# Side-chain changes in a nanobody designed against a DUF2695 domain-containing protein

The target is a DUF2695 domain-containing protein from Pseudomonadota.

Target sequence: MKTALGSRVAFMKTEDRNRKNAWKAQQRQEAQSAFPLSNVLLESLFQSVETRVENEGCDHTYRFTSGWLSDHQLASTPVLDWLAEHGGFCDCEVVANARDHWEQNK

Starting nanobody, numbered sequentially rather than by an antibody scheme: DVQLVESGGGVVQPGGSLRLSCVASGYTVSENINGWYRQAPGKEREKVAHITTKGKTSYADSAKGRFTISRDESKNTVYLQMNSLRPEDTAAYYCRAYVISQQEGYWGQGTLVTVSS

Here is the predicted structure of the unmutated complex.
């Protein structure tokens, strides 16, 4: 028969894990609420920019990202701000950094 | 015409501090995306920090906890406060702006930071 002490230790570990999981879920919800586009559009953006960077290289501007936004008639400021907030200062950083943030939180 | 003029570089001992300034003209810093890059001899230019139109900041791993990017809208200036400097921070530091309405990126001429023991 397990002692009352052992049951308290198991309960305390479960509560700590629940608190950590709730905090992580809240962080994801907050990140998702800040996404400037739907997941479908963000996936299209990241895939398009990745392809262009792989084929043509990055010139340390947003030329492919801005082109994609213009082609989709989307406002640039909110998307570029969000990309830059998450480490994307140019097309290659958009693919390398901002995409990872999105993948972890989508 | 957009211009970015960096200043504040110099020679400093390890553990020291420097504050870089980037005076911008031809655009408003608070309406655009600004940042700092650096390039050490023989290496690729790399991001150090940036600040968005809303004032949100981001840092390269090498800079986190030691460097702070900020701006002063009244002087149209972007700053990089560099603390706890190390020899590996030795590089030319470049102010960077992306002017959203123009879809154009601009670089300053650079300011040299040398950290030597």
């Amino acid at each position: 028969m397990k002692t009352a002490l052992g049951s308290r230790v198991a309960f305390m570990k479960t509560e700590d894990r629940n608190r950590k999981n709730a905090w992580k879920a809240q962080q994801r919800q907050e990140a998702q609420s800040a996404f400037p586009l739907s997941n479908v559009l963000l996936e299209s953006l990241f895939q398009s920019v990745e392809t262009r960077v792989e084929n043509e290289g990055c010139d340390h501007t947003y030329r492919f990202t801005s082109g994609w936004l213009s082609d989709h008639q989307l406002a640039s400021t909110p998307v570029l701000d969000w990309l830059a907030e998450h480490g994307g200062f140019c097309d290659c950083e958009v693919v390398a950094n901002a995409r990872d943030h999105w993948e972890q939180n989508k | 015409d957009v211009q970015l003029v960096e200043s504040g570089g110099g020679v400093v001992q390890p553990g020291g501090s420097l504050r870089l300034s980037c005076v911008a003209s031809g655009y408003t810093v608070s309406e655009n995306i600004n940042g700092w890059y650096r390039q050490a001899p023989g290496k690729e230019r790399e991001k150090v920090a940036h600040i968005t139109t809303k004032g949100k900041t981001s840092y390269a791993d090498s800079a986190k906890g030691r460097f702070t990017i900020s701006r002063d809208e009244s002087k149209n200036t972007v700053y990089l406060q560099m603390n706890s400097l190390r020899p590996e921070d030795t590089a030319a530091y470049y102010c960077r702006a992306y002017v959203i309405s123009q879809q154009e990126g601009y670089w300053g001429q650079g300011t040299l930071v040398t950290v030597s023991s």

All structures and binding outcomes described here are computed predictions, not measurements.

## 1. Lys54→Ser

Under Lys54→Ser in CDR2, the predicted affinity of the binder hardly moves. Lysine only grazes target Asp81, while serine makes a backbone hydrogen bond to it. The long, charged side chain therefore seems to contribute little, and the starting design is retained.

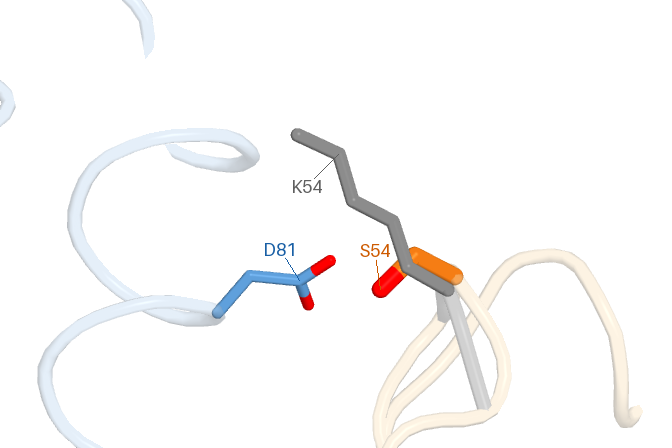
Lys54→Ser beside target Asp81, with the old side chain in gray, the new one in orange and the target in blue. The close-ups each come from a single predicted structure, whose polar contacts are dashed; only those that persist from model to model count as bonds in the text.

## 2. Ile33→Val

Ile33→Val in CDR1 is predicted to be strongly unfavorable for binding. Isoleucine rests against a hydrophobic patch formed by target Leu80, Ala84 and Phe89, whereas the variant has no reliable bound structure. Valine is one carbon smaller and may fit this patch less closely. Ile33 stays.

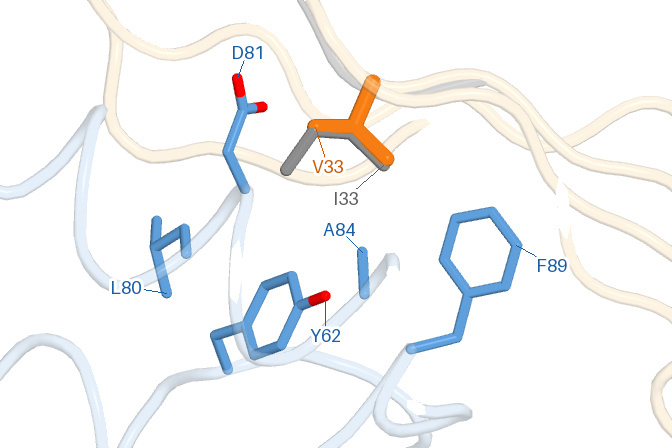
Ile33→Val superimposed on the earlier design's pose, with target Leu80, Ala84 and Phe89.

## 3. Tyr98→Asp

Should Tyr98→Asp be adopted in CDR3, the target is expected to be held far more weakly. Tyrosine lies against target Tyr62 and Leu80 and hydrogen-bonds to target Ser66. The variant cannot be placed with confidence, possibly because a charge is costly to bury beside these largely nonpolar side chains. The change is dropped.

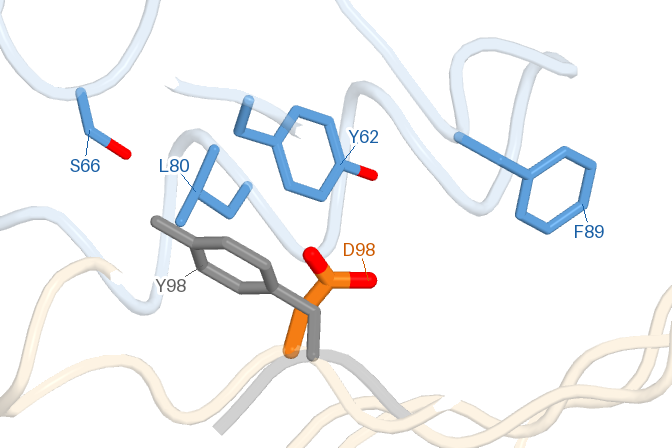
Tyr98→Asp with target Tyr62, Ser66, Leu80 and Phe89.

## 4. Ile100→Pro

Next to the best design so far, the Ile100→Pro variant is predicted to bind much worse. This CDR3 isoleucine contacts Thr77 and Leu80 on a target helix, and no dependable complex emerges with proline. The ring may both fit that surface poorly and constrain the loop backbone. Ile100 is kept.

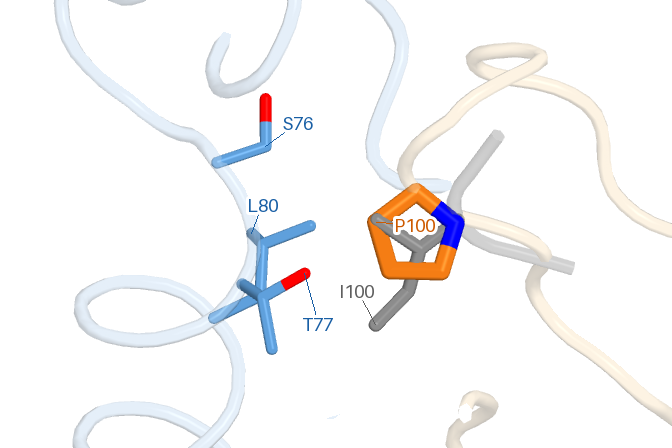
Ile100→Pro with target Ser76, Thr77 and Leu80.

## 5. Tyr98→Val

The computed outcome of Tyr98→Val is a large loss of binding. The variant's position on the target is uncertain. Valine has no polar group to offer target Ser66, and its branching close to the backbone may suit the site beside target Tyr62 poorly. The starting design remains the best so far.

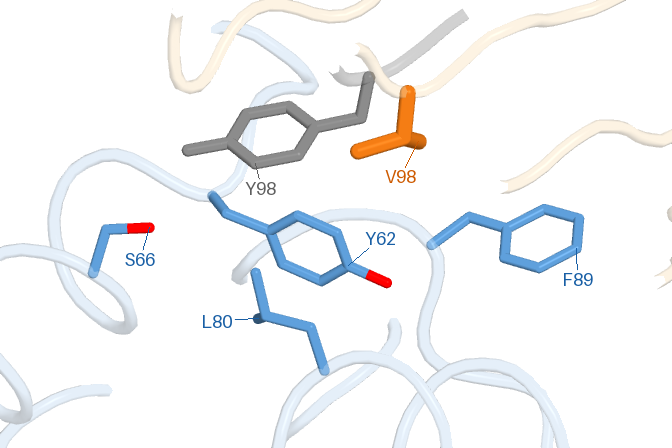
Tyr98→Val with target Tyr62, Ser66, Leu80 and Phe89.

## 6. Gly105→Val

Under Gly105→Val in CDR3, the predicted affinity moves upward. Glycine makes no consistent contact, while valine settles against Thr61 in a target loop. Elsewhere, binder Lys47 gains a salt bridge to target Glu93, and binder Arg96 a hydrogen bond to the backbone of target Phe89. Binder Ile33 loses contact with target Phe89, as does binder Thr52 with target Asp81 and Glu85.

The benefit may come from the added nonpolar surface, a less flexible loop or these wider adjustments. Val105 is carried forward.

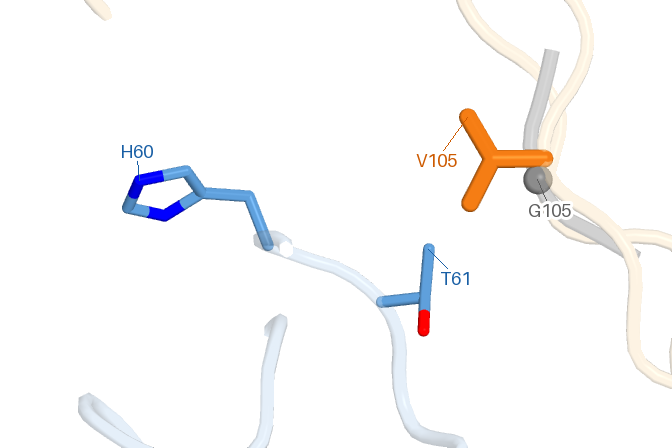
Gly105→Val with target His60 and Thr61.

## 7. Ile100→Thr

Ile100→Thr is computed to be highly unfavorable for binding. Isoleucine covers target Thr77 and Leu80, but the threonine variant yields no trustworthy arrangement. Threonine keeps the branched shape while being smaller and more polar, which probably makes it a poor partner for target Leu80. The change is discarded.

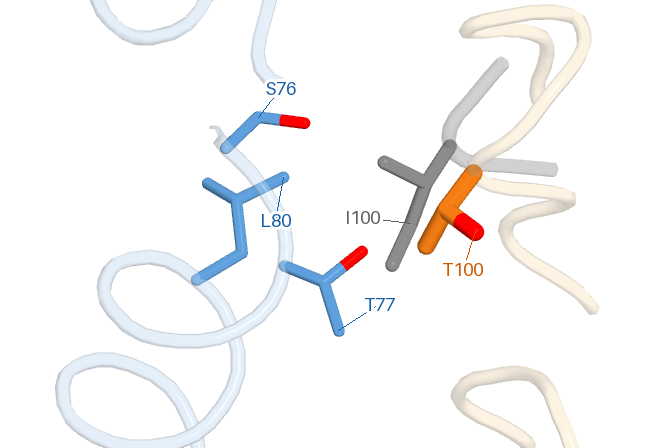
Ile100→Thr with target Ser76, Thr77 and Leu80.

## 8. Lys54→Arg

Should Lys54→Arg be adopted, the target is expected to be held more tightly. In the best design so far, lysine makes a backbone hydrogen bond to target Asp81. Arginine lies against Asp81 and forms salt bridges with both it and target Glu85, while binder Lys56 gives up its own bridge to Glu85. The broad guanidinium group plausibly suits these acids, which sit a helical turn apart. Arg54 is carried forward with Val105.

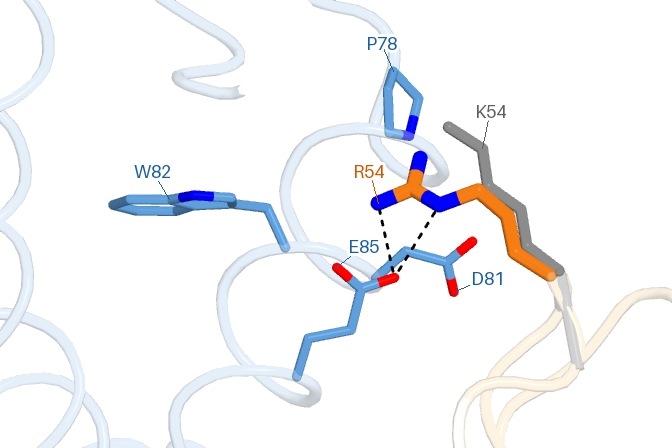
Lys54→Arg with target Pro78, Asp81, Trp82 and Glu85.

## 9. Ile100→Leu

Next to the best design so far, the Ile100→Leu variant is modelled as binding far worse. Leucine still touches target Thr77 and Leu80, so its own contacts do not explain the drop. Binder Thr52 gains contact with target Glu85, but binder Thr53 parts from target Thr77 and binder Gln103 loses its hydrogen bond to target Ser70. Different branching may shift how the loops sit. Ile100 stays.

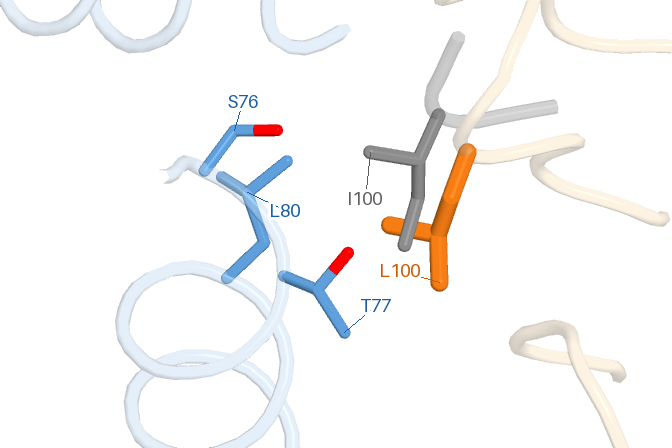
Ile100→Leu with target Ser76, Thr77 and Leu80.

## 10. Tyr98→Asn

The predicted outcome of Tyr98→Asn is no real change in binding. Asparagine keeps the contact with target Tyr62 but not those with target Leu80 and Ser66. Binder Arg54 gains a backbone hydrogen bond to target Asp81, and binder Gln103 loses its bond to target Ser70.

The aromatic ring thus appears dispensable if a neutral, polar group replaces it, although this variant also carries Val105 and Arg54, which the aspartate and valine variants lack. With no gain, Tyr98 is retained.

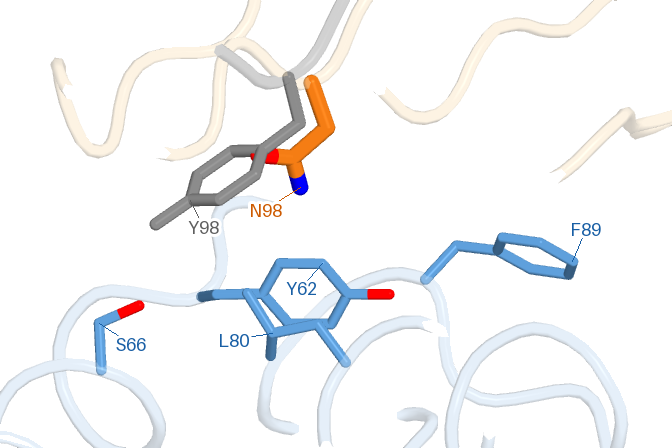
Tyr98→Asn with target Tyr62, Ser66, Leu80 and Phe89.

## 11. His50→Tyr

Under His50→Tyr in CDR2, the computed affinity moves downward. Either ring sits against target Phe89, but with tyrosine, binder Arg54 no longer rests on target Asp81 and binder Gln103 no longer bonds to target Ser70. Histidine may be the better fit for seating the rest of the interface, and it is kept.

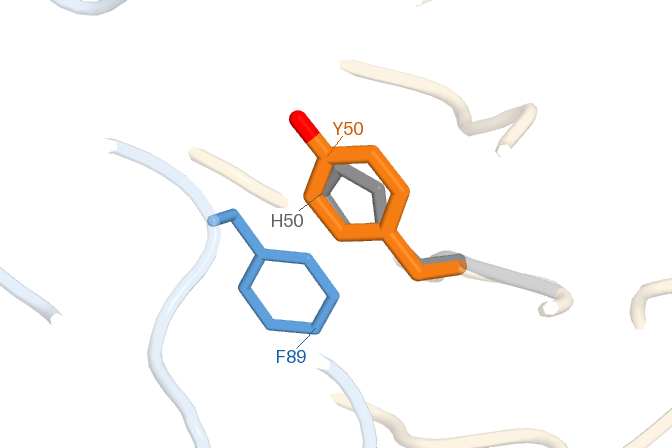
His50→Tyr with target Phe89.

## 12. Tyr98→Arg

Tyr98→Arg is predicted to be very unfavorable for binding. No convincing complex is obtained, so the fate of the contacts with target Tyr62, Ser66 and Leu80 is unknown. Taken with the aspartate variant, the result suggests that this site tolerates neither sign of charge. Tyr98 remains.

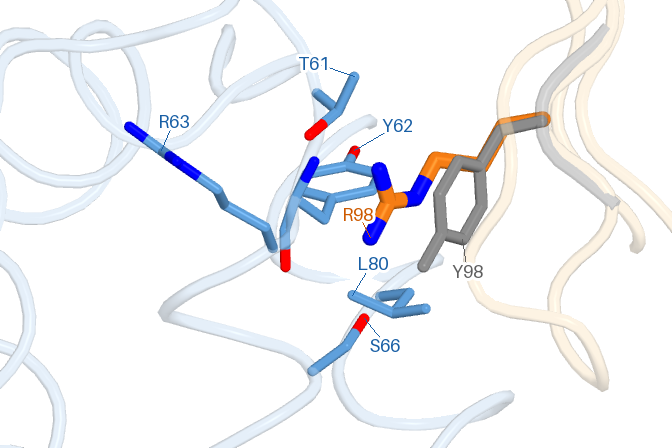
Tyr98→Arg superimposed on the earlier design's pose, with target Tyr62, Arg63, Ser66 and Leu80.

## 13. Thr52→Arg

Should Thr52→Arg be adopted in CDR2, the target is expected to be held much more weakly. Threonine fits against target Ala84, whereas the variant finds no well-defined placement. Although target Asp81 and Glu85 are nearby, there is probably too little room for arginine this close to the helix. The change is not kept.

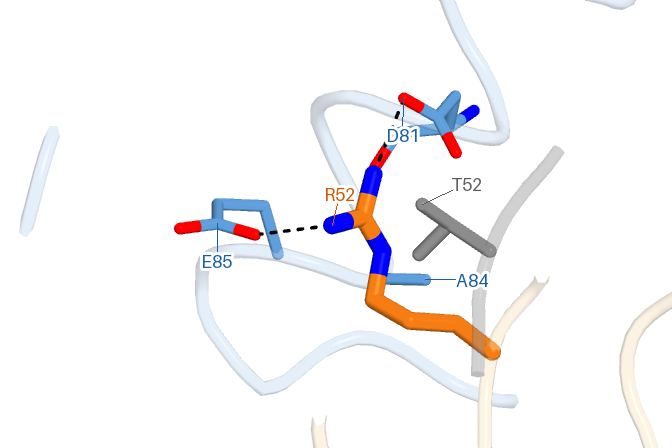
Thr52→Arg with target Asp81, Ala84 and Glu85.

## 14. His50→Leu

Next to the best design so far, the His50→Leu variant is predicted to bind worse. Leucine preserves the contact with target Phe89 and adds target Ala84. Target Asp81 also gains packing from binder Thr52 and a backbone hydrogen bond from binder Arg54.

As with tyrosine at this position, however, the bond between binder Gln103 and target Ser70 disappears. The neutral Tyr98→Asn variant loses it too, so the contacts do not fully account for the decline. His50 stays.

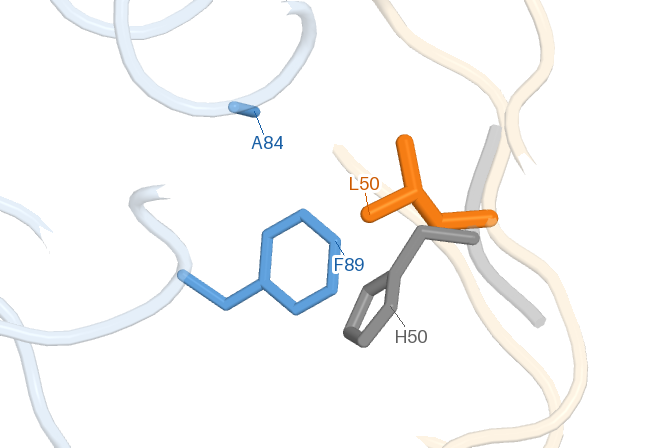
His50→Leu with target Ala84 and Phe89.

## 15. Arg96→Ile

The modelled outcome of Arg96→Ile in CDR3 is a large loss of binding. Arginine hydrogen-bonds to the backbone of target His60. Isoleucine instead leans on target Phe89, and binder Gln103 again loses its bond to target Ser70. Nonpolar contact apparently cannot replace a long hydrogen-bond donor that reaches the target loop. Arg96 is retained.

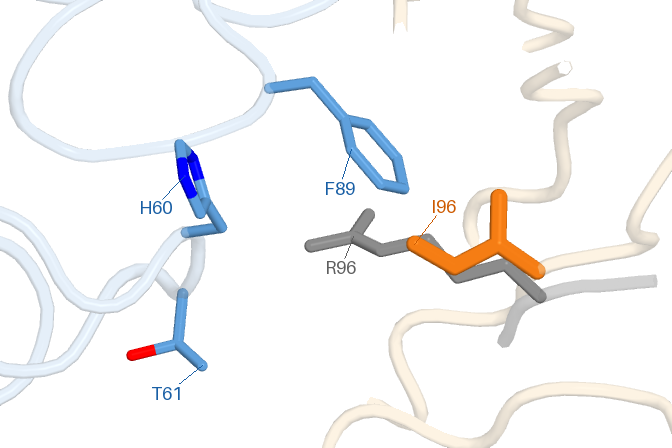
Arg96→Ile with target His60, Thr61 and Phe89.

## 16. Ser58→Ile

Under Ser58→Ile in CDR2, the predicted affinity rises. Serine only brushes target Ala84 and Phe89, while isoleucine packs against both and against target Glu85. Binder Thr52 also gains contact with target Asp81. The larger nonpolar side chain probably covers a part of the hydrophobic patch that serine leaves open. Ile58 is carried forward with Arg54 and Val105.

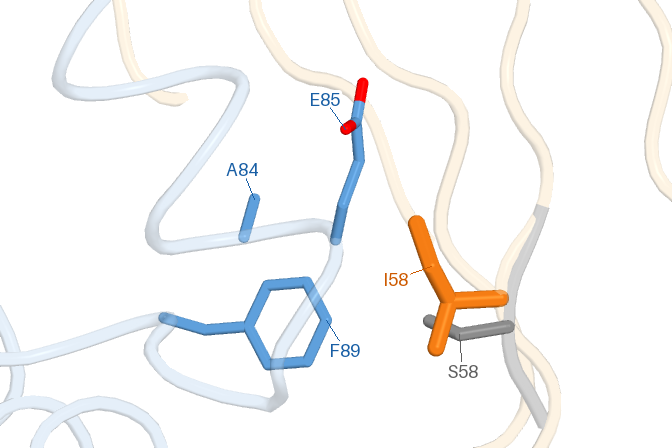
Ser58→Ile with target Ala84, Glu85 and Phe89.

## 17. Ile33→Trp

Ile33→Trp is computed to be strongly unfavorable for binding. In the best design so far, isoleucine nestles against target Leu80 and Ala84; with tryptophan, the bound arrangement is unresolved. The bulky indole may crowd the helix. Since the smaller valine also fares badly, the site seems to require a close match in size. Ile33 is kept.

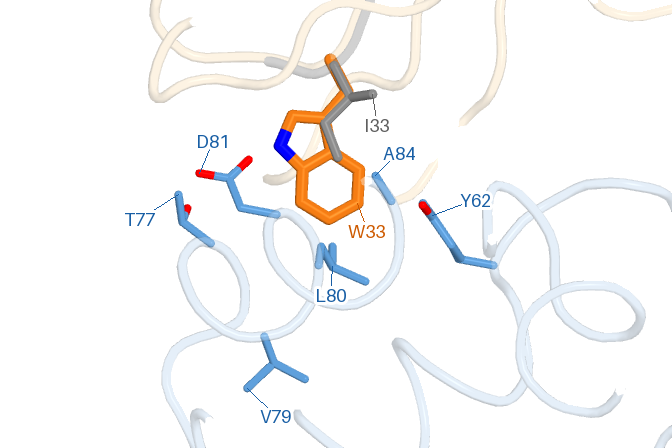
Ile33→Trp superimposed on the earlier design's pose, with target Tyr62, Leu80, Asp81 and Ala84.

## 18. Arg54→Lys

Should Arg54→Lys be adopted, the target is expected to be held about equally tightly. Arginine lies against target Asp81 and forms a salt bridge with target Glu85, whereas lysine scarcely reaches Asp81. The contacts do not explain why this reversal costs so little. Arginine's earlier advantage may matter less once Ile58 is present. Arg54 remains in place.

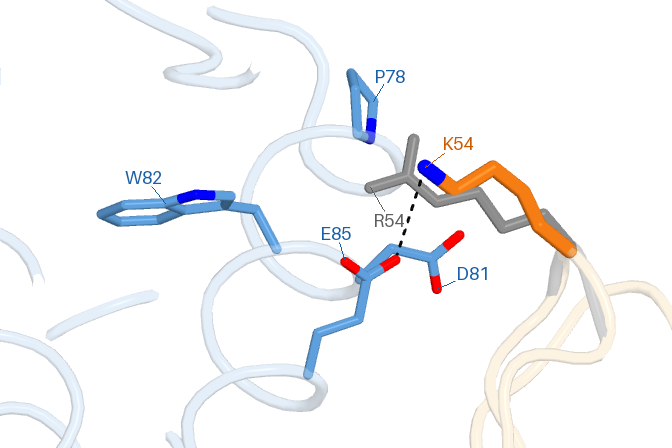
Arg54→Lys with target Pro78, Asp81, Trp82 and Glu85.

## The resulting design and the target's preferences

The best design overall combines Lys54→Arg, Ser58→Ile and Gly105→Val. It is predicted to bind far better than the starting nanobody, and its interface is modelled with confidence.

Final sequence: DVQLVESGGGVVQPGGSLRLSCVASGYTVSENINGWYRQAPGKEREKVAHITTRGKTIYADSAKGRFTISRDESKNTVYLQMNSLRPEDTAAYYCRAYVISQQEVYWGQGTLVTVSS

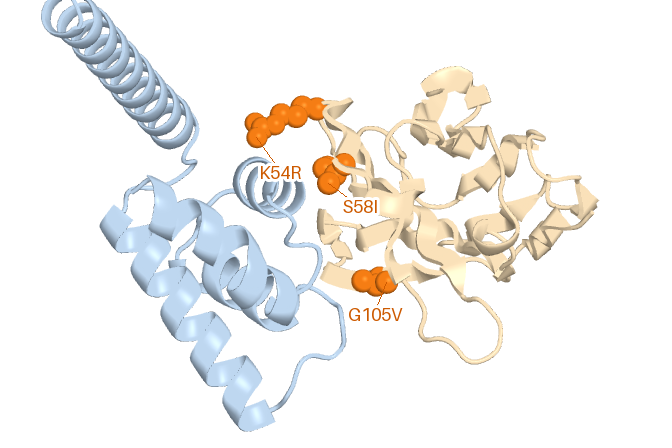
The whole final complex, with the target in pale blue, the binder in pale orange and the changed side chains Arg54, Ile58 and Val105 as orange spheres.

The predictions favor closely fitted aliphatic side chains over target Thr77, Leu80, Ala84 and Phe89. Isoleucine at binder positions 33 and 100 far outperforms every replacement tried. Predicted binding improves when small residues making little contact give way to branched nonpolar ones, as with Ile58 on this patch and Val105 on target Thr61.

Around this packing, the predictions favor binder Arg96 as a donor to the backbone of target His60 and Phe89, histidine at position 50 beside Phe89, and compact threonine at position 52. Binder position 98 accepts the neutral, polar side chains of tyrosine and asparagine. Binder Arg54 complements target Asp81 and Glu85, though lysine does about as well in the final design. Binder Lys47, Thr53 and Gln103 add polar contacts with target Glu93, Asp81 and Ser70, respectively, but no variant tests them directly.

The changes to avoid, on these predictions, are altering size or shape at binder positions 33 and 100, placing a charge or valine at 98, putting a long arginine at 52, and exchanging His50 or Arg96 for more hydrophobic residues.